How does a small helical protein hold on to a surface that is partly greasy and partly charged? That was the problem posed by the 4-vinyl reductase 4VR domain-containing protein from a Thermoprotei archaeon. Its site mixed aromatic and aliphatic side chains, which favor burial, with acids and exposed backbone, which need water or a polar partner.

The target sequence: MKTWEINRAGYRVTDYWAKASGLKGGDLAIVAFEAVKEFNWISDYEIVKFDLAKPDIMFRVWDLMDCTPFRGKEKKTTSHYFRGIVSGFISKLADKRIVFIETKCIAKGDPYCEFRTERTL

The starting minibinder, 66 residues long: SEEEMKEIEEFKKEFPKELEEIAKMGDTEEGDKKFIELAKKGFEFAKKHPNHFKKLPAFSLMYNLQ

Co-folded model of the target and the binder:
């Protein structure tokens, strides 16, 4: 099974935005989530927990473009591209390897997609 | 303006279409490059339309920088 743990484009885009905007940490994360929403990758989001230091980050997104064609039709998650991009983004913010897992997915019939940081060795 | 709103709606309609095509390329050097280019377009588009994007609370942070 092919899964993207960390997509390097997400990491590199974050570096670009940080330099172009002068933002970092939580401020850059908020701008990134709003951009993803404004440009229709998702319809809305909720940041449930955001701790870069532990790390422990949990968030939800609605109508994720990666998954909407598969709503209720799969037994597995379908968010691999988005998850890889976000993992790269958060890894750059935290300056360490951070991988997300998807704990809920609209493709599996859940009401939203939910992601949480995976503890890595 | 009406023309500005048309540009914004067209951009928002086309952005996810480009993104979907890029996602099909997977984690390849070409896909990575195209994603970065698309993200830069989004950033520049937002800066081009400050009256619209400045009203969105998070985006206002982008316009207060040196």
């Amino acid at each position: 099974m092919k899964t993207w743990e960390i997509n390097r484009a997400g990491y590199r885009v974050t570096d670009y935005w940080a330099k172009a905007s002068g933002l970092k940490g939580g401020d850059l994360a908020i701008v990134a989530f709003e951009a993803v929403k404004e440009f229709n990758w998702i319809s809305d989001y909720e940041i449930v927990k955001f701790d870069l230091a532990k790390p422990d980050i949990m968030f939800r997104v609605w109508d994720l473009m990666d998954c909407t064609p598969f709503r209720g039709k799969e037994k597995k998650t379908t968010s691999h591209y988005f998850r890889g991009i976000v993992s790269g983004f958060i890894s750059k913010l935290a300056d360490k390897r951070i991988v997300f897992i998807e704990t809920k997915c609209i493709a599996k019939g859940d009401p939203y997609c939910e992601f949480r940081t995976e503890r890595t060795l | 303006s009406e023309e500005e709103m048309k540009e914004i709606e067209e951009f928002k309609k086309e952005f996810p279409k480009e993104l979907e095509e890029i996602a099909k390329m997977g984690d390849t050097e070409e896909g990575d490059k195209k994603f970065i280019e698309l993200a830069k377009k989004g950033f520049e588009f937002a800066k081009k339309h400050p009256n619209h994007f400045k009203k969105l609370p998070a985006f206002s942070l982008m316009y207060n920088l040196q």

All the structures and binding outcomes here were predicted by computer, not measured. Each round made substitutions in the best binder so far, which we will call the reference.

## Round 1

We begin with L to Q at position 19, A to Y at 39, L to R at 56 and A to V at 58. The predicted effect on binding was unfavorable, and no reliable pose emerged. Binder L19 had rested against target W41 and M65, so a polar glutamine may have suited that greasy spot poorly. The other three substitutions also altered contact residues, leaving the cause open.

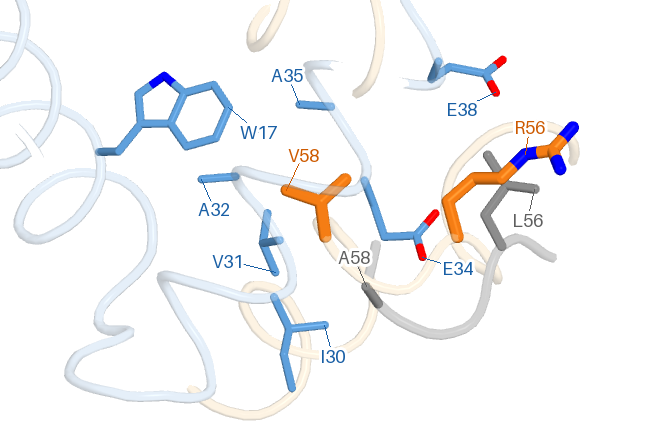
A58V and L56R overlaid on the earlier pose near target I30, V31, E34 and E38, with old side chains gray, new ones orange and target residues blue. Here and below, any dashes link polar atoms that lie close in one sampled model; the text goes by what most predictions agree on, which may be fewer bonds.

## Round 2

Next came P to I at position 16, F to K at 35, A to V at 58 and F to L at 59. This variant was predicted to bind far worse and could not be placed with confidence. Binder F35 had nestled among target A9, V13, W41, Y81 and I85. Burying a charge there would be costly, making lysine a likely, though unproven, culprit.

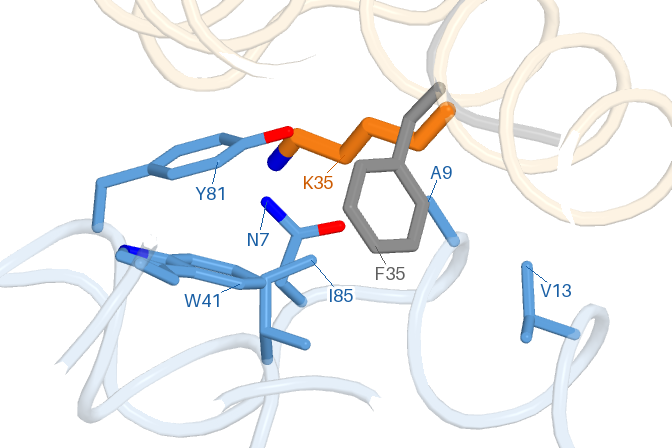
F35K overlaid on the earlier pose among target A9, V13, W41, Y81 and I85.

## Round 3

In the model, D to N at position 32 with G to K at 42 appeared to leave the binder worse at binding. Binder D32 had touched target A9, while G42 only grazed target F39. Without a trustworthy new pose, the contacts offered no explanation.

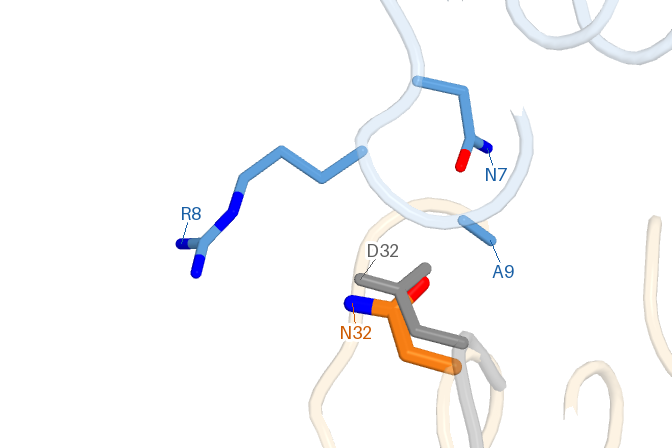
D32N overlaid on the earlier pose beside target N7, R8 and A9.

## Round 4

Here we had K to R at position 12, D to E at 27 and L to I at 61. Against the reference, predicted binding ranked about equal. Arginine preserved the salt bridge to target E38 and added hydrogen bonds to target E38 and N40. Glutamate still met target W4, but isoleucine lost target L23. These conservative exchanges seemed to balance, and the starting design remained the reference.

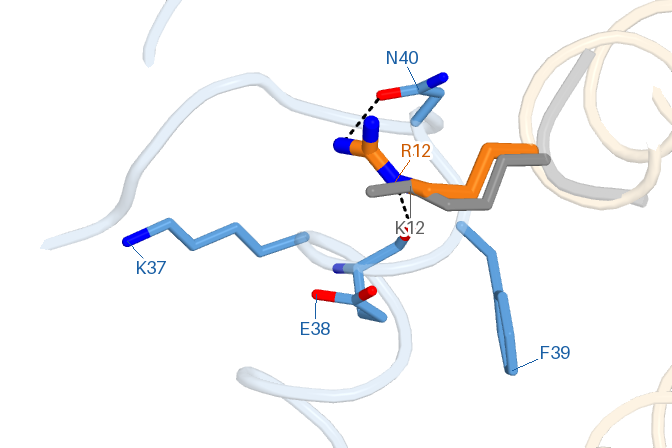
K12R beside target E38, F39 and N40.

## Round 5

For P to R at position 16 and L to F at 61, the predicted effect was roughly neutral. Arginine hydrogen-bonded to the backbone of target N40, while binder K12 lost its bond to that residue. Phenylalanine traded target L23 and D27 for W17, A20 and S21. Contacts had moved without evident profit, and neither substitution was kept.

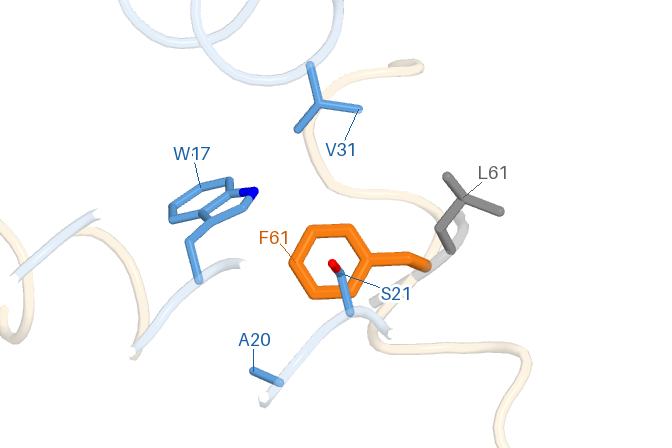
L61F near target W17, A20 and S21, with the old binder overlaid on the new pose.

## Round 6

The variant with K to E at position 12, I to V at 36 and M to V at 62 was predicted to bind worse, with no dependable pose. Binder K12 had paired with target E38, so the charge reversal plausibly brought repulsion. The valines also shortened side chains that had reached target R12, V13 and V31.

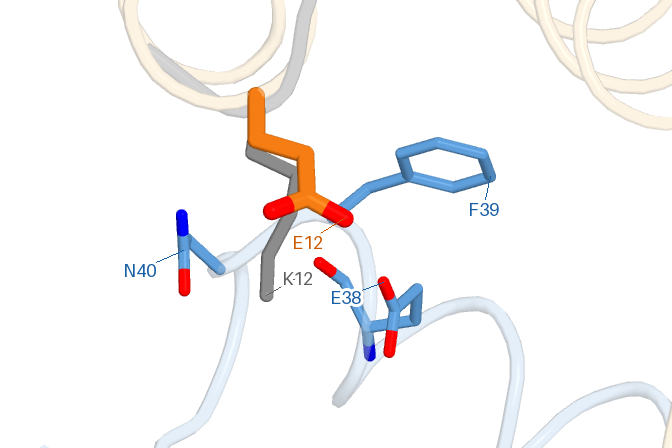
K12E near target E38, F39 and N40.

## Round 7

Now take F to Y at position 43, A to I at 46 and L to N at 65. In the model, these appeared to leave the binder better at binding. Tyrosine kept the ring's contacts with target Y16, W17 and A20 and added hydrogen bonds to the backbone of target A20 and S21, a natural job for its hydroxyl. Isoleucine reached target F39, where alanine had made no lasting contact. Asparagine gave up leucine's packing on target S21, G22 and L23. The gains at 43 and 46 probably outweighed that loss, and all three entered the new reference.

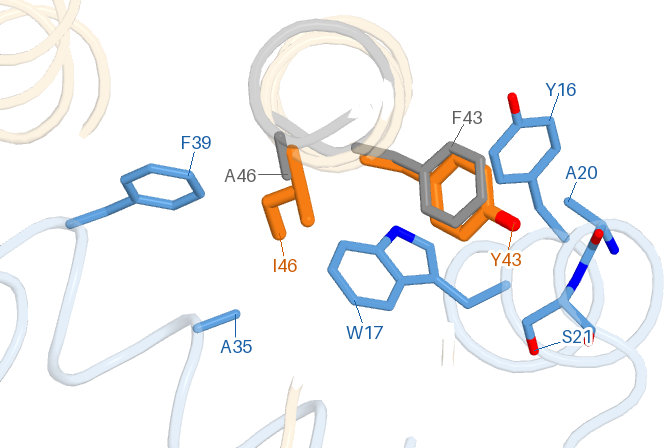
F43Y and A46I against target Y16, W17, A20, S21 and F39.

## Round 8

This round combined E to A at position 20, A to I at 23, L to I at 56 and F to L at 59. Compared with the reference, it ranked higher for predicted binding. Binder I56 settled against target E34 and E38, while L59 kept target V31, E34 and A35 but released E38. Binder I23 stayed on target Y81, now joined by its neighbor I22, and position 20 still only brushed target M65. A snugger aliphatic fit was a plausible reason, though no substitution was isolated. All four were carried forward.

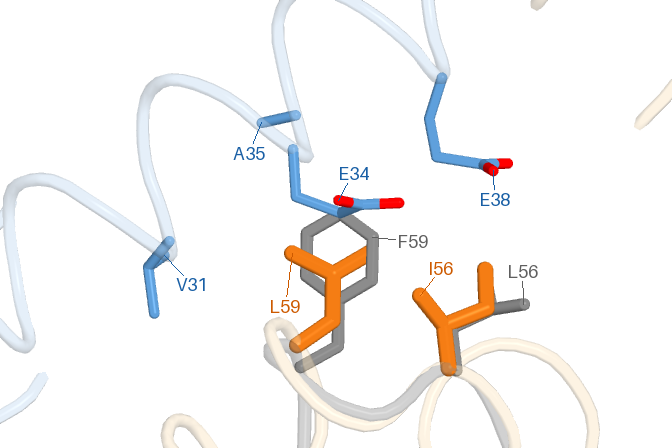
F59L and L56I along target V31, E34, A35 and E38.

## Round 9

With I to K at position 23, Y to H at 43 and L to M at 59, the predicted effect was unfavorable. Lysine gained a salt bridge to target D66. However, the shorter histidine lost both of tyrosine's backbone hydrogen bonds, methionine lost target A35, and binder I22 and F35 left target Y81. The new charge pairing apparently could not repay those losses.

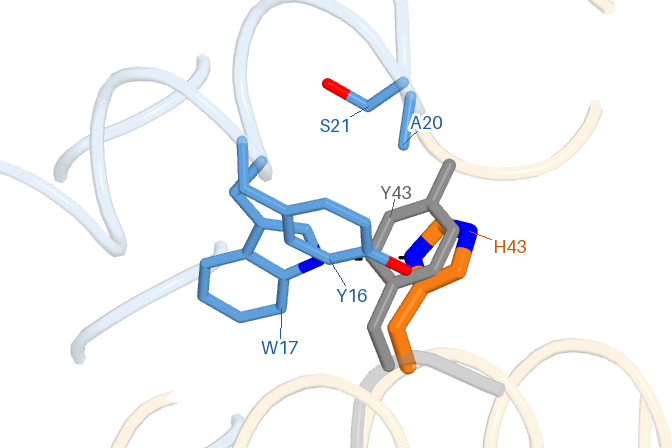
Y43H beside target Y16, W17, A20 and S21.

## Round 10

The variant with A to E at position 39 and G to K at 42 was predicted to bind about as well. Glutamate retained alanine's contact with target V13 and the backbone hydrogen bond to target W17. Lysine lay against target W17 and F39, presumably using its hydrocarbon stem. Both longer side chains were accommodated, but the reference stayed unchanged.

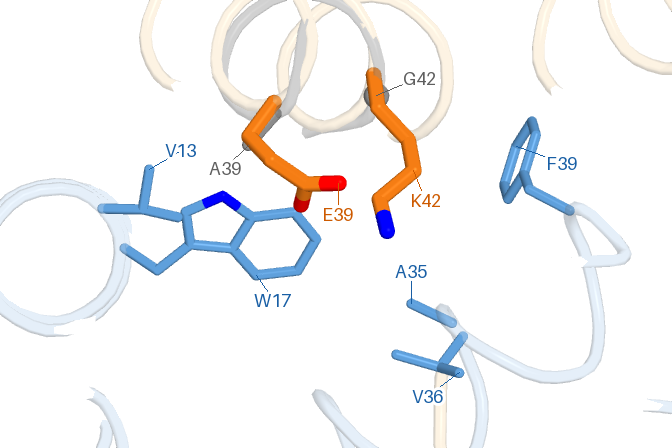
A39E and G42K near target V13, W17 and F39.

## Round 11

Then came P to L at position 16, F to L at 35, A to R at 39 and L to Y at 61. In the model, these appeared to leave the binder far worse at binding, and its position was uncertain. Leucine may have underfilled the hydrophobic pocket that held binder F35. Arginine at 39 could also have crowded target V13 and W17.

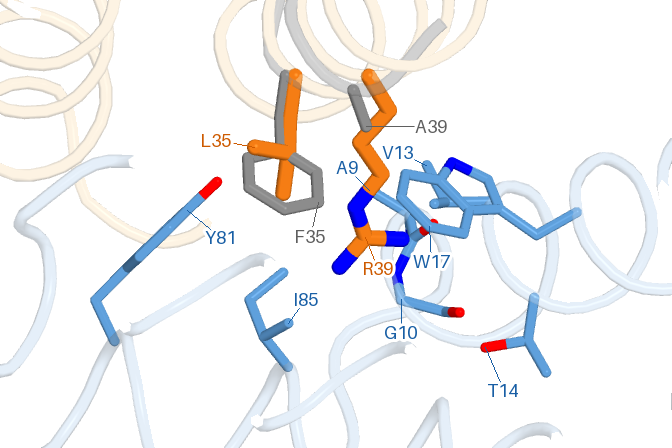
F35L and A39R overlaid on the earlier pose near target V13, W17, Y81 and I85.

## Round 12

Against the reference, A to L at position 39 with E to R at 44 ranked far lower for predicted binding. Leucine kept alanine's contacts, but nearby binder F35 lost target A9 and V13. Arginine forfeited glutamate's hydrogen bond to target Y16. Either could have mattered. Since glutamate had been tolerated at 39, size alone was an incomplete explanation.

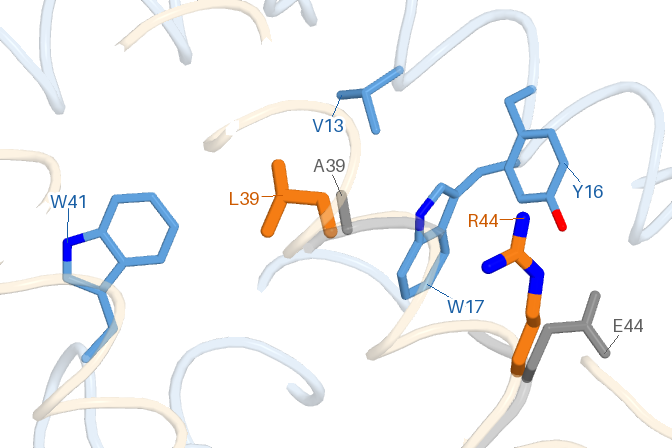
A39L and E44R near target V13, Y16 and W17.

## Round 13

For I to F at position 36 and F to R at 53, the predicted effect was strongly unfavorable. The new ring kept target R12 and V13 but exchanged A9 for Y16. Binder F53 had only skimmed target E38 and F39, and arginine found no stable partner. These modest contact changes did not explain so large a drop.

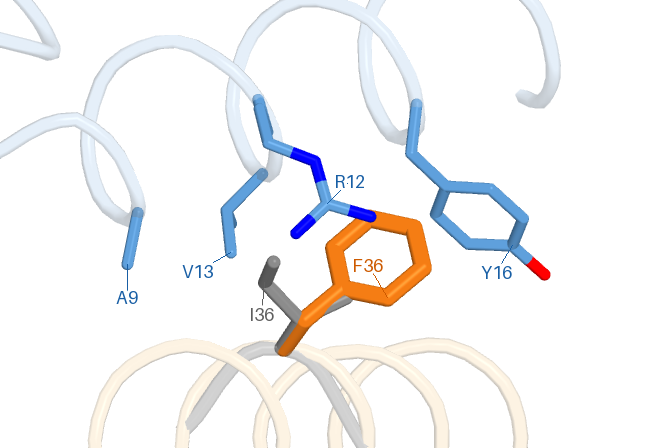
I36F against target A9, R12, V13 and Y16.

## Round 14

Here the substitutions were E to K at position 2, A to E at 39, G to I at 42 and N to L at 65. The variant was predicted to bind far worse. Position 2 stayed off the interface. Isoleucine met target F39, but position 39 lost its bond to target W17, and leucine lost a hydrogen bond that binder N65 had by now formed with the backbone of target S21. Since glutamate at 39 had been tolerated beside lysine, the branched isoleucine may have disturbed the helix's seating.

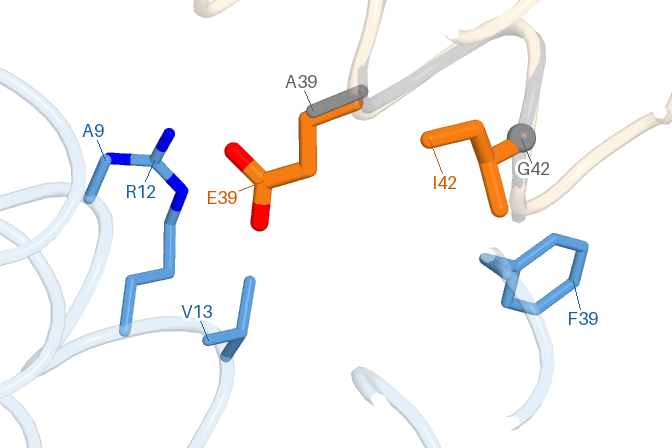
A39E and G42I with target A9, R12, V13 and F39, the old binder overlaid on the new pose.

## Round 15

In the model, P to A at position 16 with D to N at 32 appeared to leave the binder better at binding. Aspartate had merely touched target A9. Asparagine packed against target W4 and I6 and hydrogen-bonded to target Y81 and the W4 backbone, as befits an amide that can both donate and accept. Alanine made little contact, though removing proline may have steadied the first helix. The same asparagine had been part of the setback in round 3, so context evidently mattered. Both substitutions joined the reference.

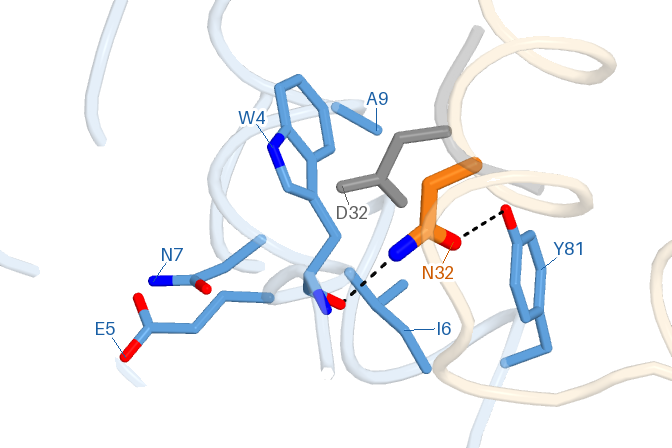
D32N among target W4, I6, A9 and Y81.

## Round 16

Next were A to R at position 16, N to D at 32, Y to F at 43 and I to A at 46. Measured only by the model, binding ranked far below the reference. Arginine reached the backbone of target N40, as in round 5. The three reversions removed the hydrogen bonds from binder positions 32 and 43 and the contact between position 46 and target F39. That supported their collective value without apportioning it.

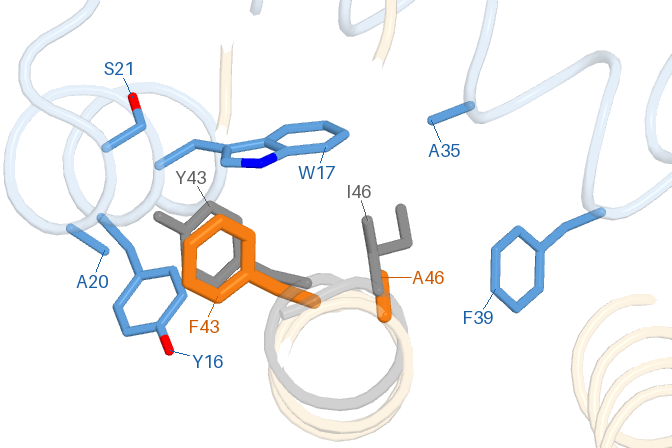
Y43F and I46A near target Y16, W17, A20, S21 and F39.

## Round 17

With T to Y at position 28 and K to L at 40, the predicted effect was unfavorable. Leucine lay against target Y16 as lysine had, while tyrosine lost threonine's glancing contact with target W4. Neighboring binder D27 shifted from target E5 and I6 to N7, losing a backbone hydrogen bond. This suggested that the larger side chain had disturbed the loop.

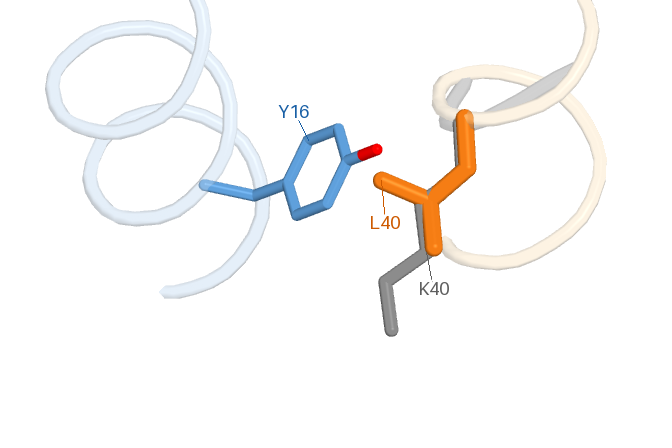
K40L beside target Y16.

## The design and its lessons

The best design came from round 15 and carried the substitutions of rounds 7, 8 and 15. It was predicted to bind far better than the start, with a confidently modelled interface.

Its sequence: SEEEMKEIEEFKKEFAKELAEIIKMGDTEEGNKKFIELAKKGYEFIKKHPNHFKKIPALSLMYNNQ

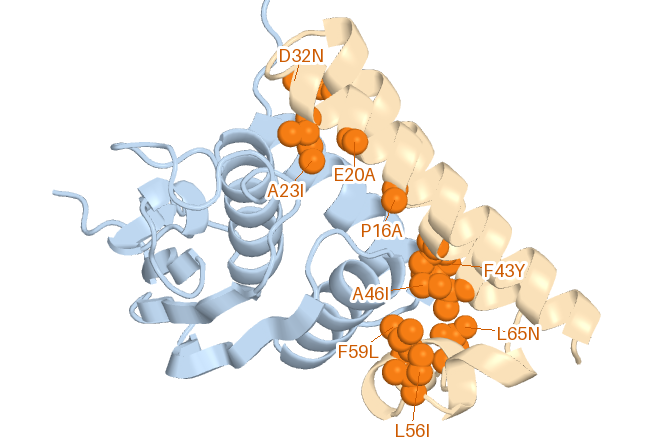
The final complex, with the target pale blue, the binder pale orange and side chains that differ from the start as orange spheres.

So what did this target want? The predictions favored a hydrophobic center on the binder's second helix: F35 among target V13, W41, Y81 and I85, with I36 alongside and I46 on target F39. Aliphatic side chains at binder positions 19, 23, 56 and 59 extended that surface. Around it, they favored well-placed polar groups, with Y43 and N32 bonding to target backbone and lysine or arginine at 12 facing target E38.

The predictions argued against a charged or smaller residue at binder position 35, an acid at 12, and losing the tyrosine at 43. Extra bulk at 36, 39 or 42 brought no predicted gain and often accompanied a loss. Because substitutions always came in groups, each of these preferences remained an inference.